User: The target is a Uma2 family endonuclease from Thiotrichales, possibly just one domain, and the binder is a 64-residue minibinder. How does the starting design sit?

Target: MQASNPLQNTLTEQDYLEGEKISKVRHEYVAGQVFAMAGSSVRHNRIAMNIANFIYNVADAMEGNCEVFASDIKVRIKHRQSFYYPDVLLSCDEIDDEDPYYKDHPCLLVEVLSNSTKDKDRIEKLLAYQTIRSLQGYMIVAQDHASVIMVRKNEQGEWFSQTYNDNEAQILLPCIDAELPLAQIYKRVVFD

Starting design: MIKAPVLDENGKVVKKEFENEEEAKEYAIKALEELDESDPYFADRFAFYLDLYNEVKRRERRKR

Predicted starting complex, target first:
């Protein structure tokens, strides 16, 4: 969508973070380069809100430190010099409240697939998520039909995926004690 | 040489030989990047190749 902007030069992480505070457009950052983010559709937002709202209500009812954020909070992957904006971010670690703009220790991340097409950048992002030590899982959620991939760690720290496309499916969420119905994810969502 | 499952053009699982773990991982990543999000089998194919990538990484770690 965007070919360039003033943040496309090689930047330090500090330069990126300072620029992001005043920018009109959000950017992801990978090792000195910035990538402008497109706005999302109503359908994309509705799906993300359905998921975030479900998680919020479960986390709010629990005793503990789990807190959910939608869209505007970055995850930092320090060893990869990267900052990403997941659609939903669940953090359950008190140490993760040190910075008001990003989290280092997410527990669950959610990506709602968009109409944009650049798959190389998406794959790099998802594989980078697998390097986050605190992360117990991430979901990939289609917006053009009812389909979810949950990618999670097993007891040995190994990553495996599972797909869900049955309207009666229940998705066990890592980090919190809840099953998220597939139907809840797509509540009031209309497909083309 | 290592052997790992891949999908043929009809979506059937077949075995493929790779020279090493890096070649198999690169194959999996390229397959993921080429998937069509509008394909009704997108999620299944994504999960398949992500699992391939992760399995090859596990094999690579065990050799160290």
């Amino acid at each position: 969508m965007q070919a360039s902007n003033p943040l496309q030069n090689t930047l330090t992480e500090q330069d990126y973070l300072e620029g992001e505070k005043i920018s009109k457009v959000r950017h992801e950052y990978v090792a000195g380069q910035v990538f402008a983010m497109a706005g999302s559709s109503v359908r994309h937002n509705r799906i993300a809100m359905n998921i975030a709202n479900f998680i919020y209500n479960v986390a709010d009812a629990m005793e503990g430190n789990c807190e959910v954020f939608a869209s505007d909070i970055k995850v930092r992957i320090k060893h990869r010099q990267s900052f990403y904006y997941p659609d939903v971010l669940l953090s359950c670690d008190e140490i993760d409240d040190e910075d008001p703009y990003y989290k280092d220790h997410p527990c669950l991340l959610v990506e709602v697939l968009s109409n944009s097409t650049k798959d190389k950048d998406r794959i790099e992002k998802l594989l980078a998520y697998q390097t986050i030590r605190s992360l117990q899982g991430y979901m990939i959620v289609a917006q053009d039909h009812a389909s979810v991939i949950m990618v999670r760690k097993n007891e040995q720290g190994e990553w495996f995926s599972q797909t869900y496309n049955d309207n009666e499916a229940q998705i066990l969420l890592p980090c919190i004690d809840a099953e998220l119905p597939l139907a809840q994810i797509y509540k009031r969502v209309v497909f083309d | 040489m290592i052997k790992a499952p891949v999908l043929d053009e009809n979506g059937k699982v077949v075995k493929k030989e790779f020279e090493n773990e890096e070649e198999a991982k690169e194959y999996a990543i390229k397959a993921l990047e080429e998937l069509d999000e509008s394909d009704p089998y997108f999620a299944d194919r994504f999960a398949f190749y992500l699992d391939l990538y992760n399995e090859v990484k596990r094999r690579e770690r065990r050799k160290r």

Reply: The binder's first helix rests I29, L32 and E33 against the target helix carrying K120, I123 and L127. In the following loop, E37 forms a salt bridge with target R122. The second helix lies across the target's strands, with F46 against I123, L126, I140 and I149, and D44, D51 and N54 hydrogen bonding to T163, S161 and Q130, respectively. All structures and binding effects here are computed, not measured.

User: For the first trial, is F46Y+A47E+Y53W worth synthesizing for tighter binding?

Reply: No, it is predicted to bind far worse. Y46 hydrogen bonds to target Y138 but leaves I123 and L126, while W53 adds packing on Q130. Binder positions 44, 47 and 51 lose their hydrogen bonds to target T163 and S161, perhaps because E47 crowds that strand.

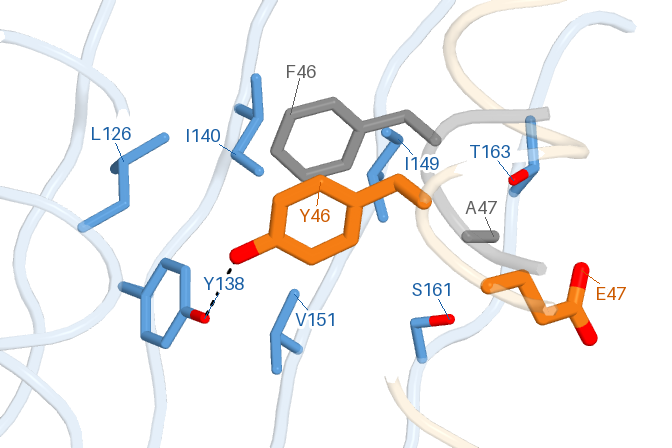
F46Y and A47E near target I140, I149 and S161, with old side chains gray, new ones orange and target residues blue. Each close-up shows one of several predicted models, with close polar atoms joined by dashes; the description keeps to bonds found in a majority of the models.

User: Quick question: does L32R+S38A improve binding?

Reply: No, predicted binding falls sharply, and the binder has no reliable placement. S38 only grazed target D144, so the likelier cause is putting a charge where L32 covered hydrophobic target I123.

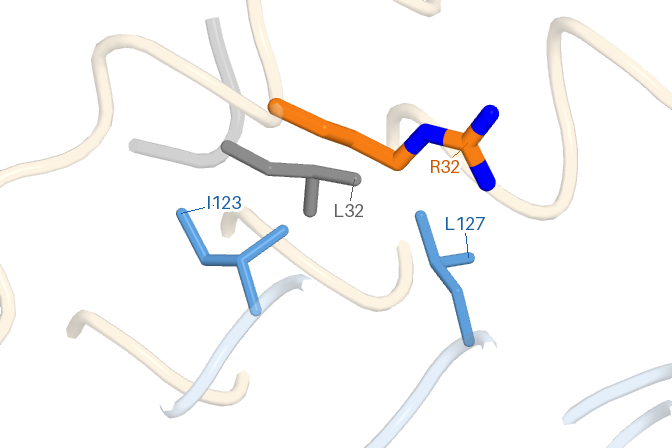
L32R with target I123 and L127.

User: Is E33K+A43R+L50M deleterious?

Reply: Yes, it is predicted to be. K33 gains a salt bridge with target E124 and R43 reaches N165, but M50 shifts from V151 to L127 and D44 loses its bond to T163. Arginine may suit the greasy surface around target I149 poorly.

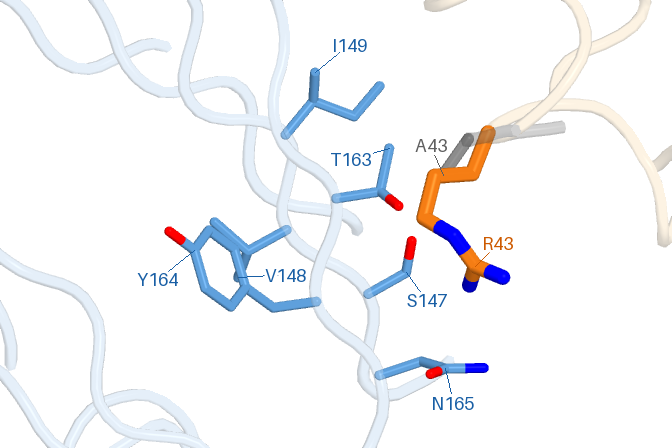
A43R with target I149, T163 and N165.

User: What's the binding outcome of E37R+A43P+R58K?

Reply: A predicted reduction. R37 bonds to the target backbone at S114 and S116 but faces the like charge of R122, formerly a salt-bridge partner. P43 leaves target T163, and K58 trades contact with W159 and F160 for a salt bridge with E158.

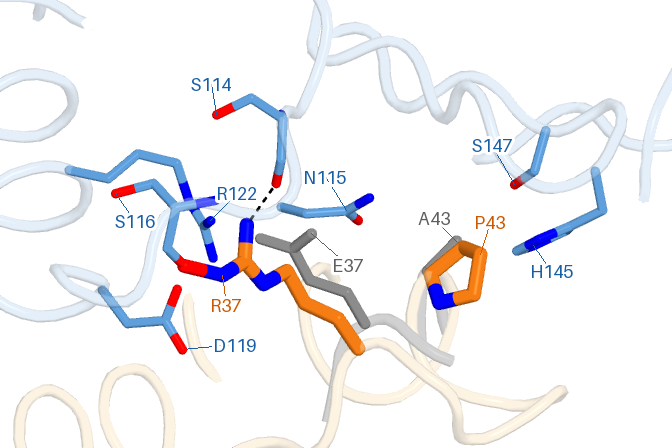
E37R and A43P with target S114, R122 and S147.

User: Is N54H+R58D worth making?

Reply: No, expect much weaker binding. H54 keeps the hydrogen bond to target Q130 and adds packing on W159. D58, however, sets a negative charge beside target E158, so repulsion is a plausible cause.

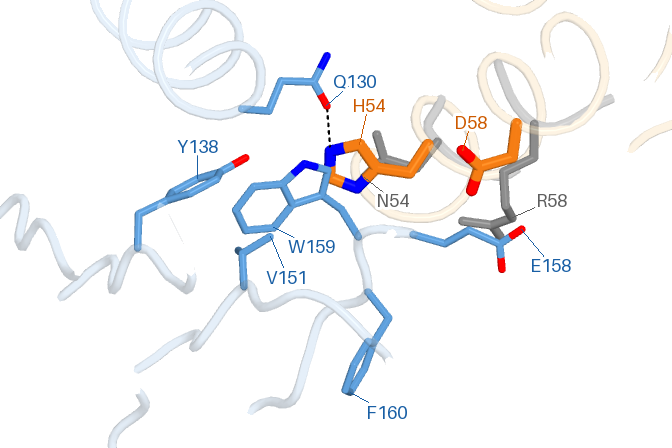
N54H and R58D with target Q130, E158 and W159.

User: Does F46I+F48A make it bind better?

Reply: No, it binds far worse in the prediction. Of the hydrophobic target patch that F46 covered, I46 retains only I149. Position 48 has no lasting target contact either way, though losing its ring could unsettle the binder's fold.

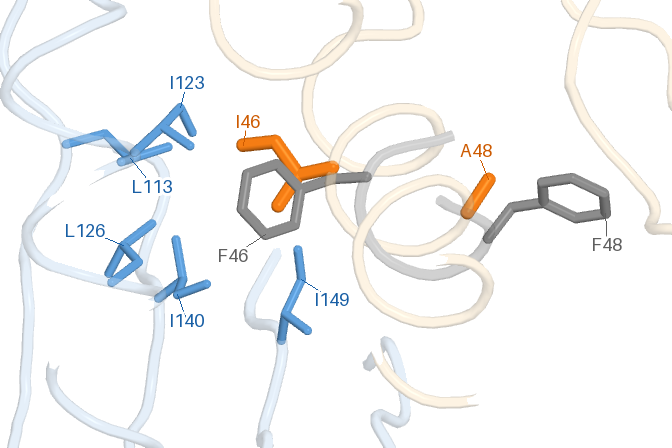
F46I and F48A with target I123, I140 and I149.

User: Does L35I+D44E+L50F harm binding?

Reply: Yes, the computed loss is large. I35 merely brushes the target, and E44 drops the bond to target T163. F50 spreads onto target L127, Q130 and Y138, but F46 loses I123 and D51 loses its bond to the S161 backbone, suggesting the ring displaces the helix.

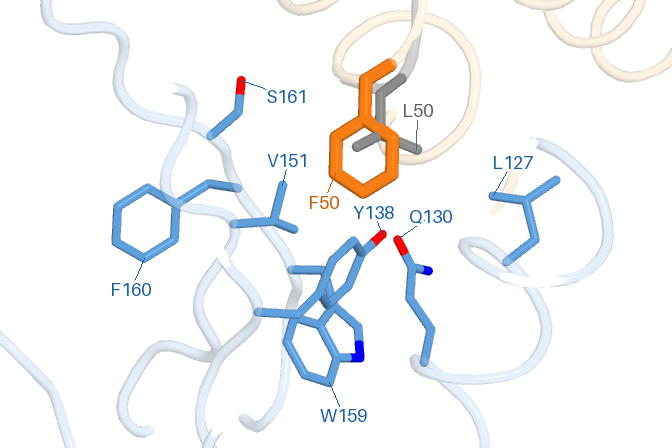
L50F with target L127, Q130, Y138 and V151.

User: What comes of L32M+F42H+D44F?

Reply: A large predicted reduction. M32 still meets target I123, but H42 hardly reaches L113, where F42 packed. F44 gives up the hydrogen bond to target T163 and finds no new partner.

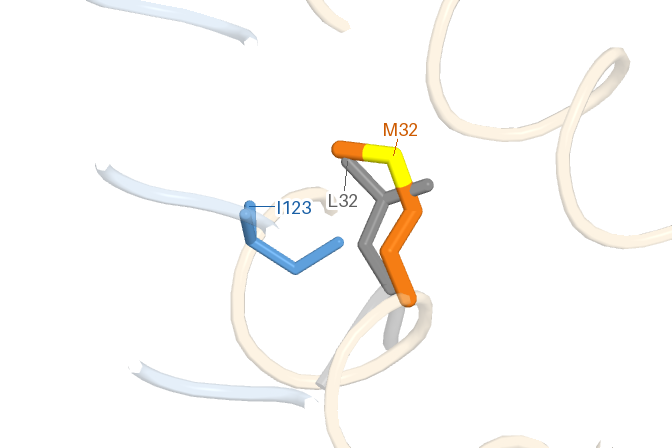
L32M with target I123.

User: Would A47G+N54K be worth synthesizing?

Reply: No, modelled binding is far weaker, with no dependable arrangement to inspect. A47 bonded to target S161 through its backbone, and N54 to Q130. Glycine may loosen the helix, and lysine cannot accept hydrogen bonds as asparagine does.

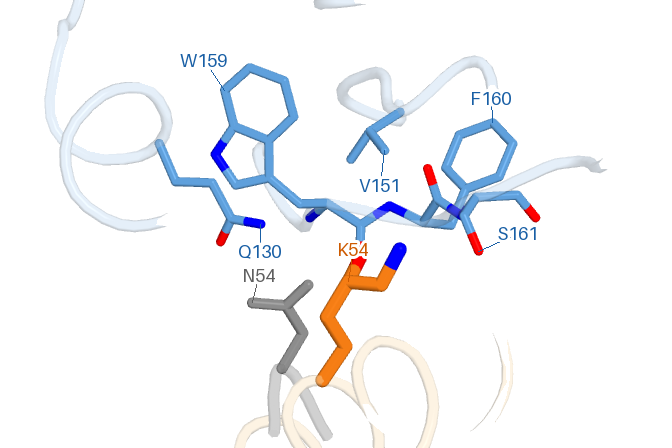
N54K with target Q130 and W159.

User: Does L32M+D44T+N54Y raise binding?

Reply: No, it is predicted to drop steeply. The replaced residues met target I123, T163 and Q130, respectively. The complex is now too uncertain for contacts to explain the loss.

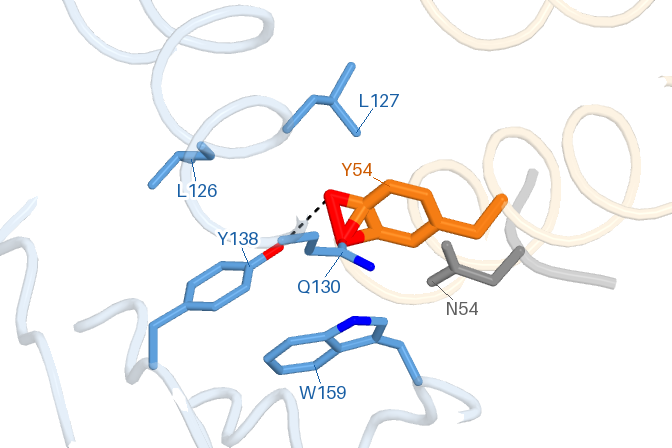
N54Y with target L127, Q130 and W159.

User: Is E33Q+F42M deleterious?

Reply: Yes, by prediction. Q33 keeps packing on target K120 and I123, but M42 only skims L113, and R62 loses its salt bridge with target E158. Position 42 may need a broad ring.

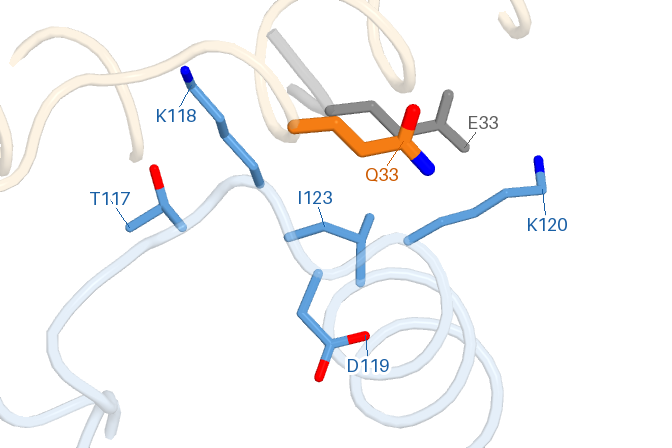
E33Q with target K120 and I123.

User: What's the outcome of E33I+S38R?

Reply: A predicted improvement, so this becomes the working design, replacing the start. I33 holds target K120 and I123 and adds D119, while R38 makes no stable contact. A hydrophobic side chain plausibly suits I123 and the carbon stem of K120, though the replacements are not tested apart. The gain comes despite R62 losing its salt bridge.

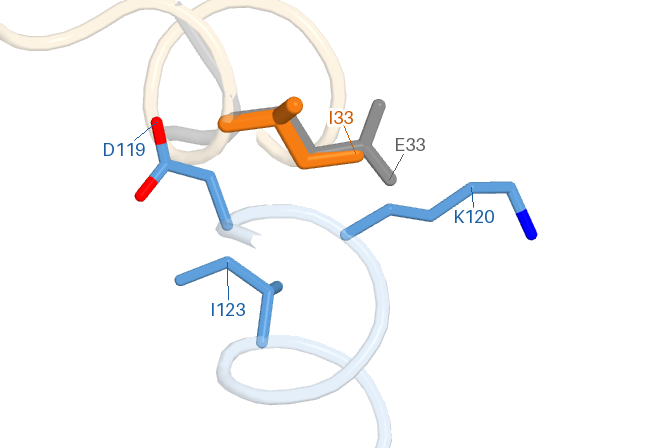
E33I with target D119, K120 and I123.

User: On that background, is E37P+Y53L worth making?

Reply: No, expected binding is much weaker. P37 packs on target L113, S116 and T117 but cannot pair with R122. L53 still touches target L127, yet I29 loses that contact and I33 leaves D119. Rigid proline may shift the first helix.

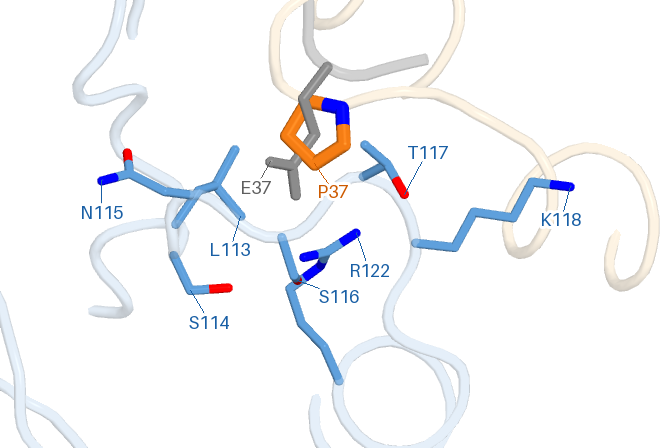
E37P with target L113, T117 and R122.

User: Does E37Q+F42Y+A43M strengthen binding?

Reply: Yes, predicted binding goes up, and all three join the working design. Q37 sheds the salt bridge with target R122 but also the charge conflict with D119, and Y42 now hydrogen bonds to R122. M43 stretches over target I140, A142, S147, V148 and I149, probably filling space alanine left empty. The bond from D44 to target T163 disappears, as do some to S161, so these look dispensable here.

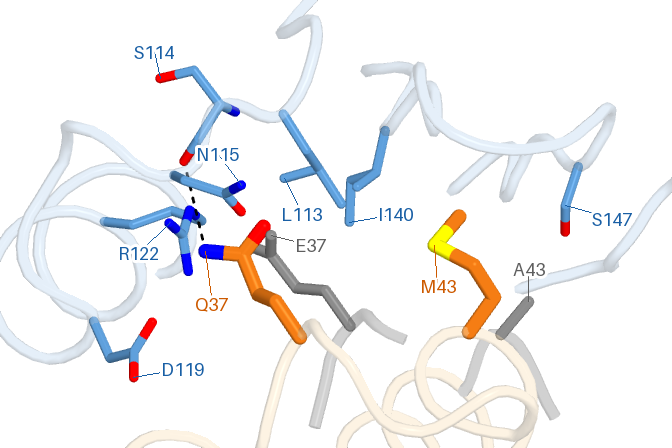
A43M and E37Q with target R122, I140 and S147.

User: Is L32K+M43I+R58E harmful?

Reply: Yes, severely so in the prediction, and no trustworthy docked structure emerges. Each replacement is suspect: K32 brings charge toward target I123, I43 lacks methionine's reach, and E58 could repel target E158.

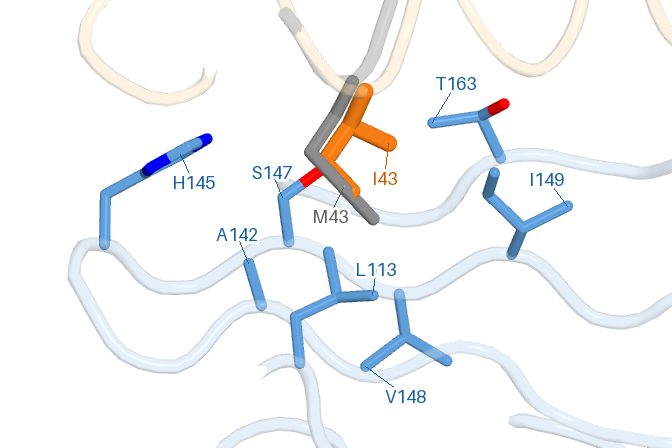
M43I with target A142, S147 and I149.

User: What does F46L+R58A+R64Q do to binding?

Reply: It improves it, as modelled, and the working design takes all three. L46 keeps target I140 and I149, whereas I46 kept only I149. A58 touches just target E158, Q64 stays clear of the target, and D51 regains its bond to the S161 backbone. With packing reduced overall, the contacts don't readily explain the gain.

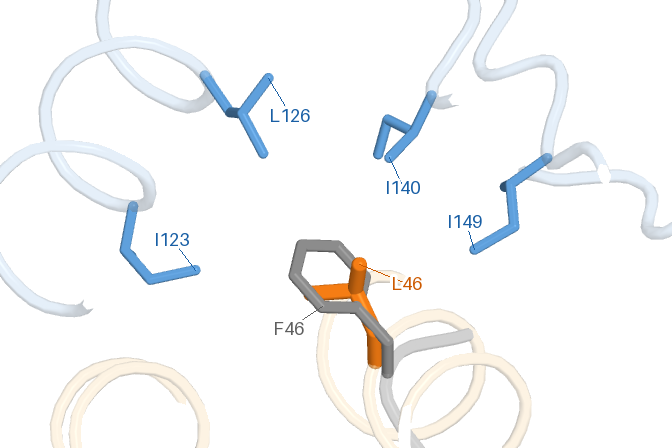
F46L with target I140 and I149.

User: Is L32F+L35H worth synthesizing?

Reply: No, it is predicted to bind worse. F32 keeps target I123 and adds D119, which Y42 now bonds to as well. H35 grazes target D119 as L35 did. The contacts offer no clear reason for the loss.

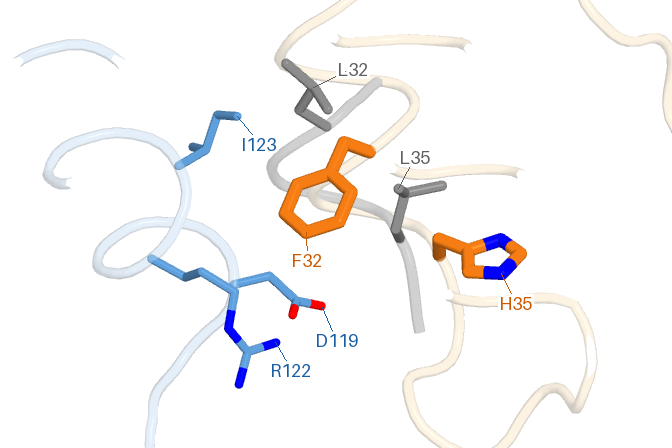
L32F and L35H with target D119 and I123.

User: Which design is best overall, and what does this target want?

Reply: The best carries E33I+E37Q+S38R+F42Y+A43M+F46L+R58A+R64Q. It is predicted to bind far better than the start, with a confidently modelled interface.

Final design: MIKAPVLDENGKVVKKEFENEEEAKEYAIKALIELDQRDPYYMDRLAFYLDLYNEVKARERRKQ

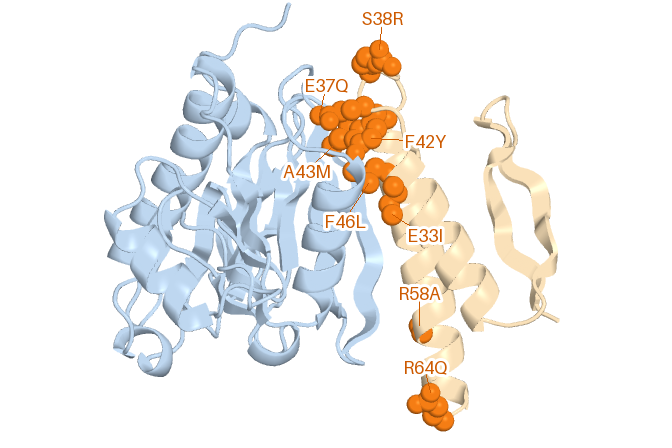
The whole final complex, with the target pale blue, the binder pale orange and side chains that differ from the start as orange spheres.

The predictions favor a hydrophobic center: binder I29, L32, I33 and Y53 along the target helix bearing I123 and L127, and flexible M43, L46 and small A47 over the strand patch of I140 and I149. Around it they favor neutral hydrogen bonders. In the final model, Q37 and Y42 engage target R122, with the Y42 ring on L113, and N54 bonds to Q130. Further anchors join binder D51 to target S161, R61 to the Q156 and G157 backbone, and R62 to E158.

Every trial changes several residues, so these preferences are inferences. The predictions argue against charge at binder position 32, acids at 58, arginine or proline at 37 and 43, and isoleucine at 43 or 46. Every variant replacing L32, D44, A47, L50, Y53 or N54 fares worse, so the predictions favor keeping them.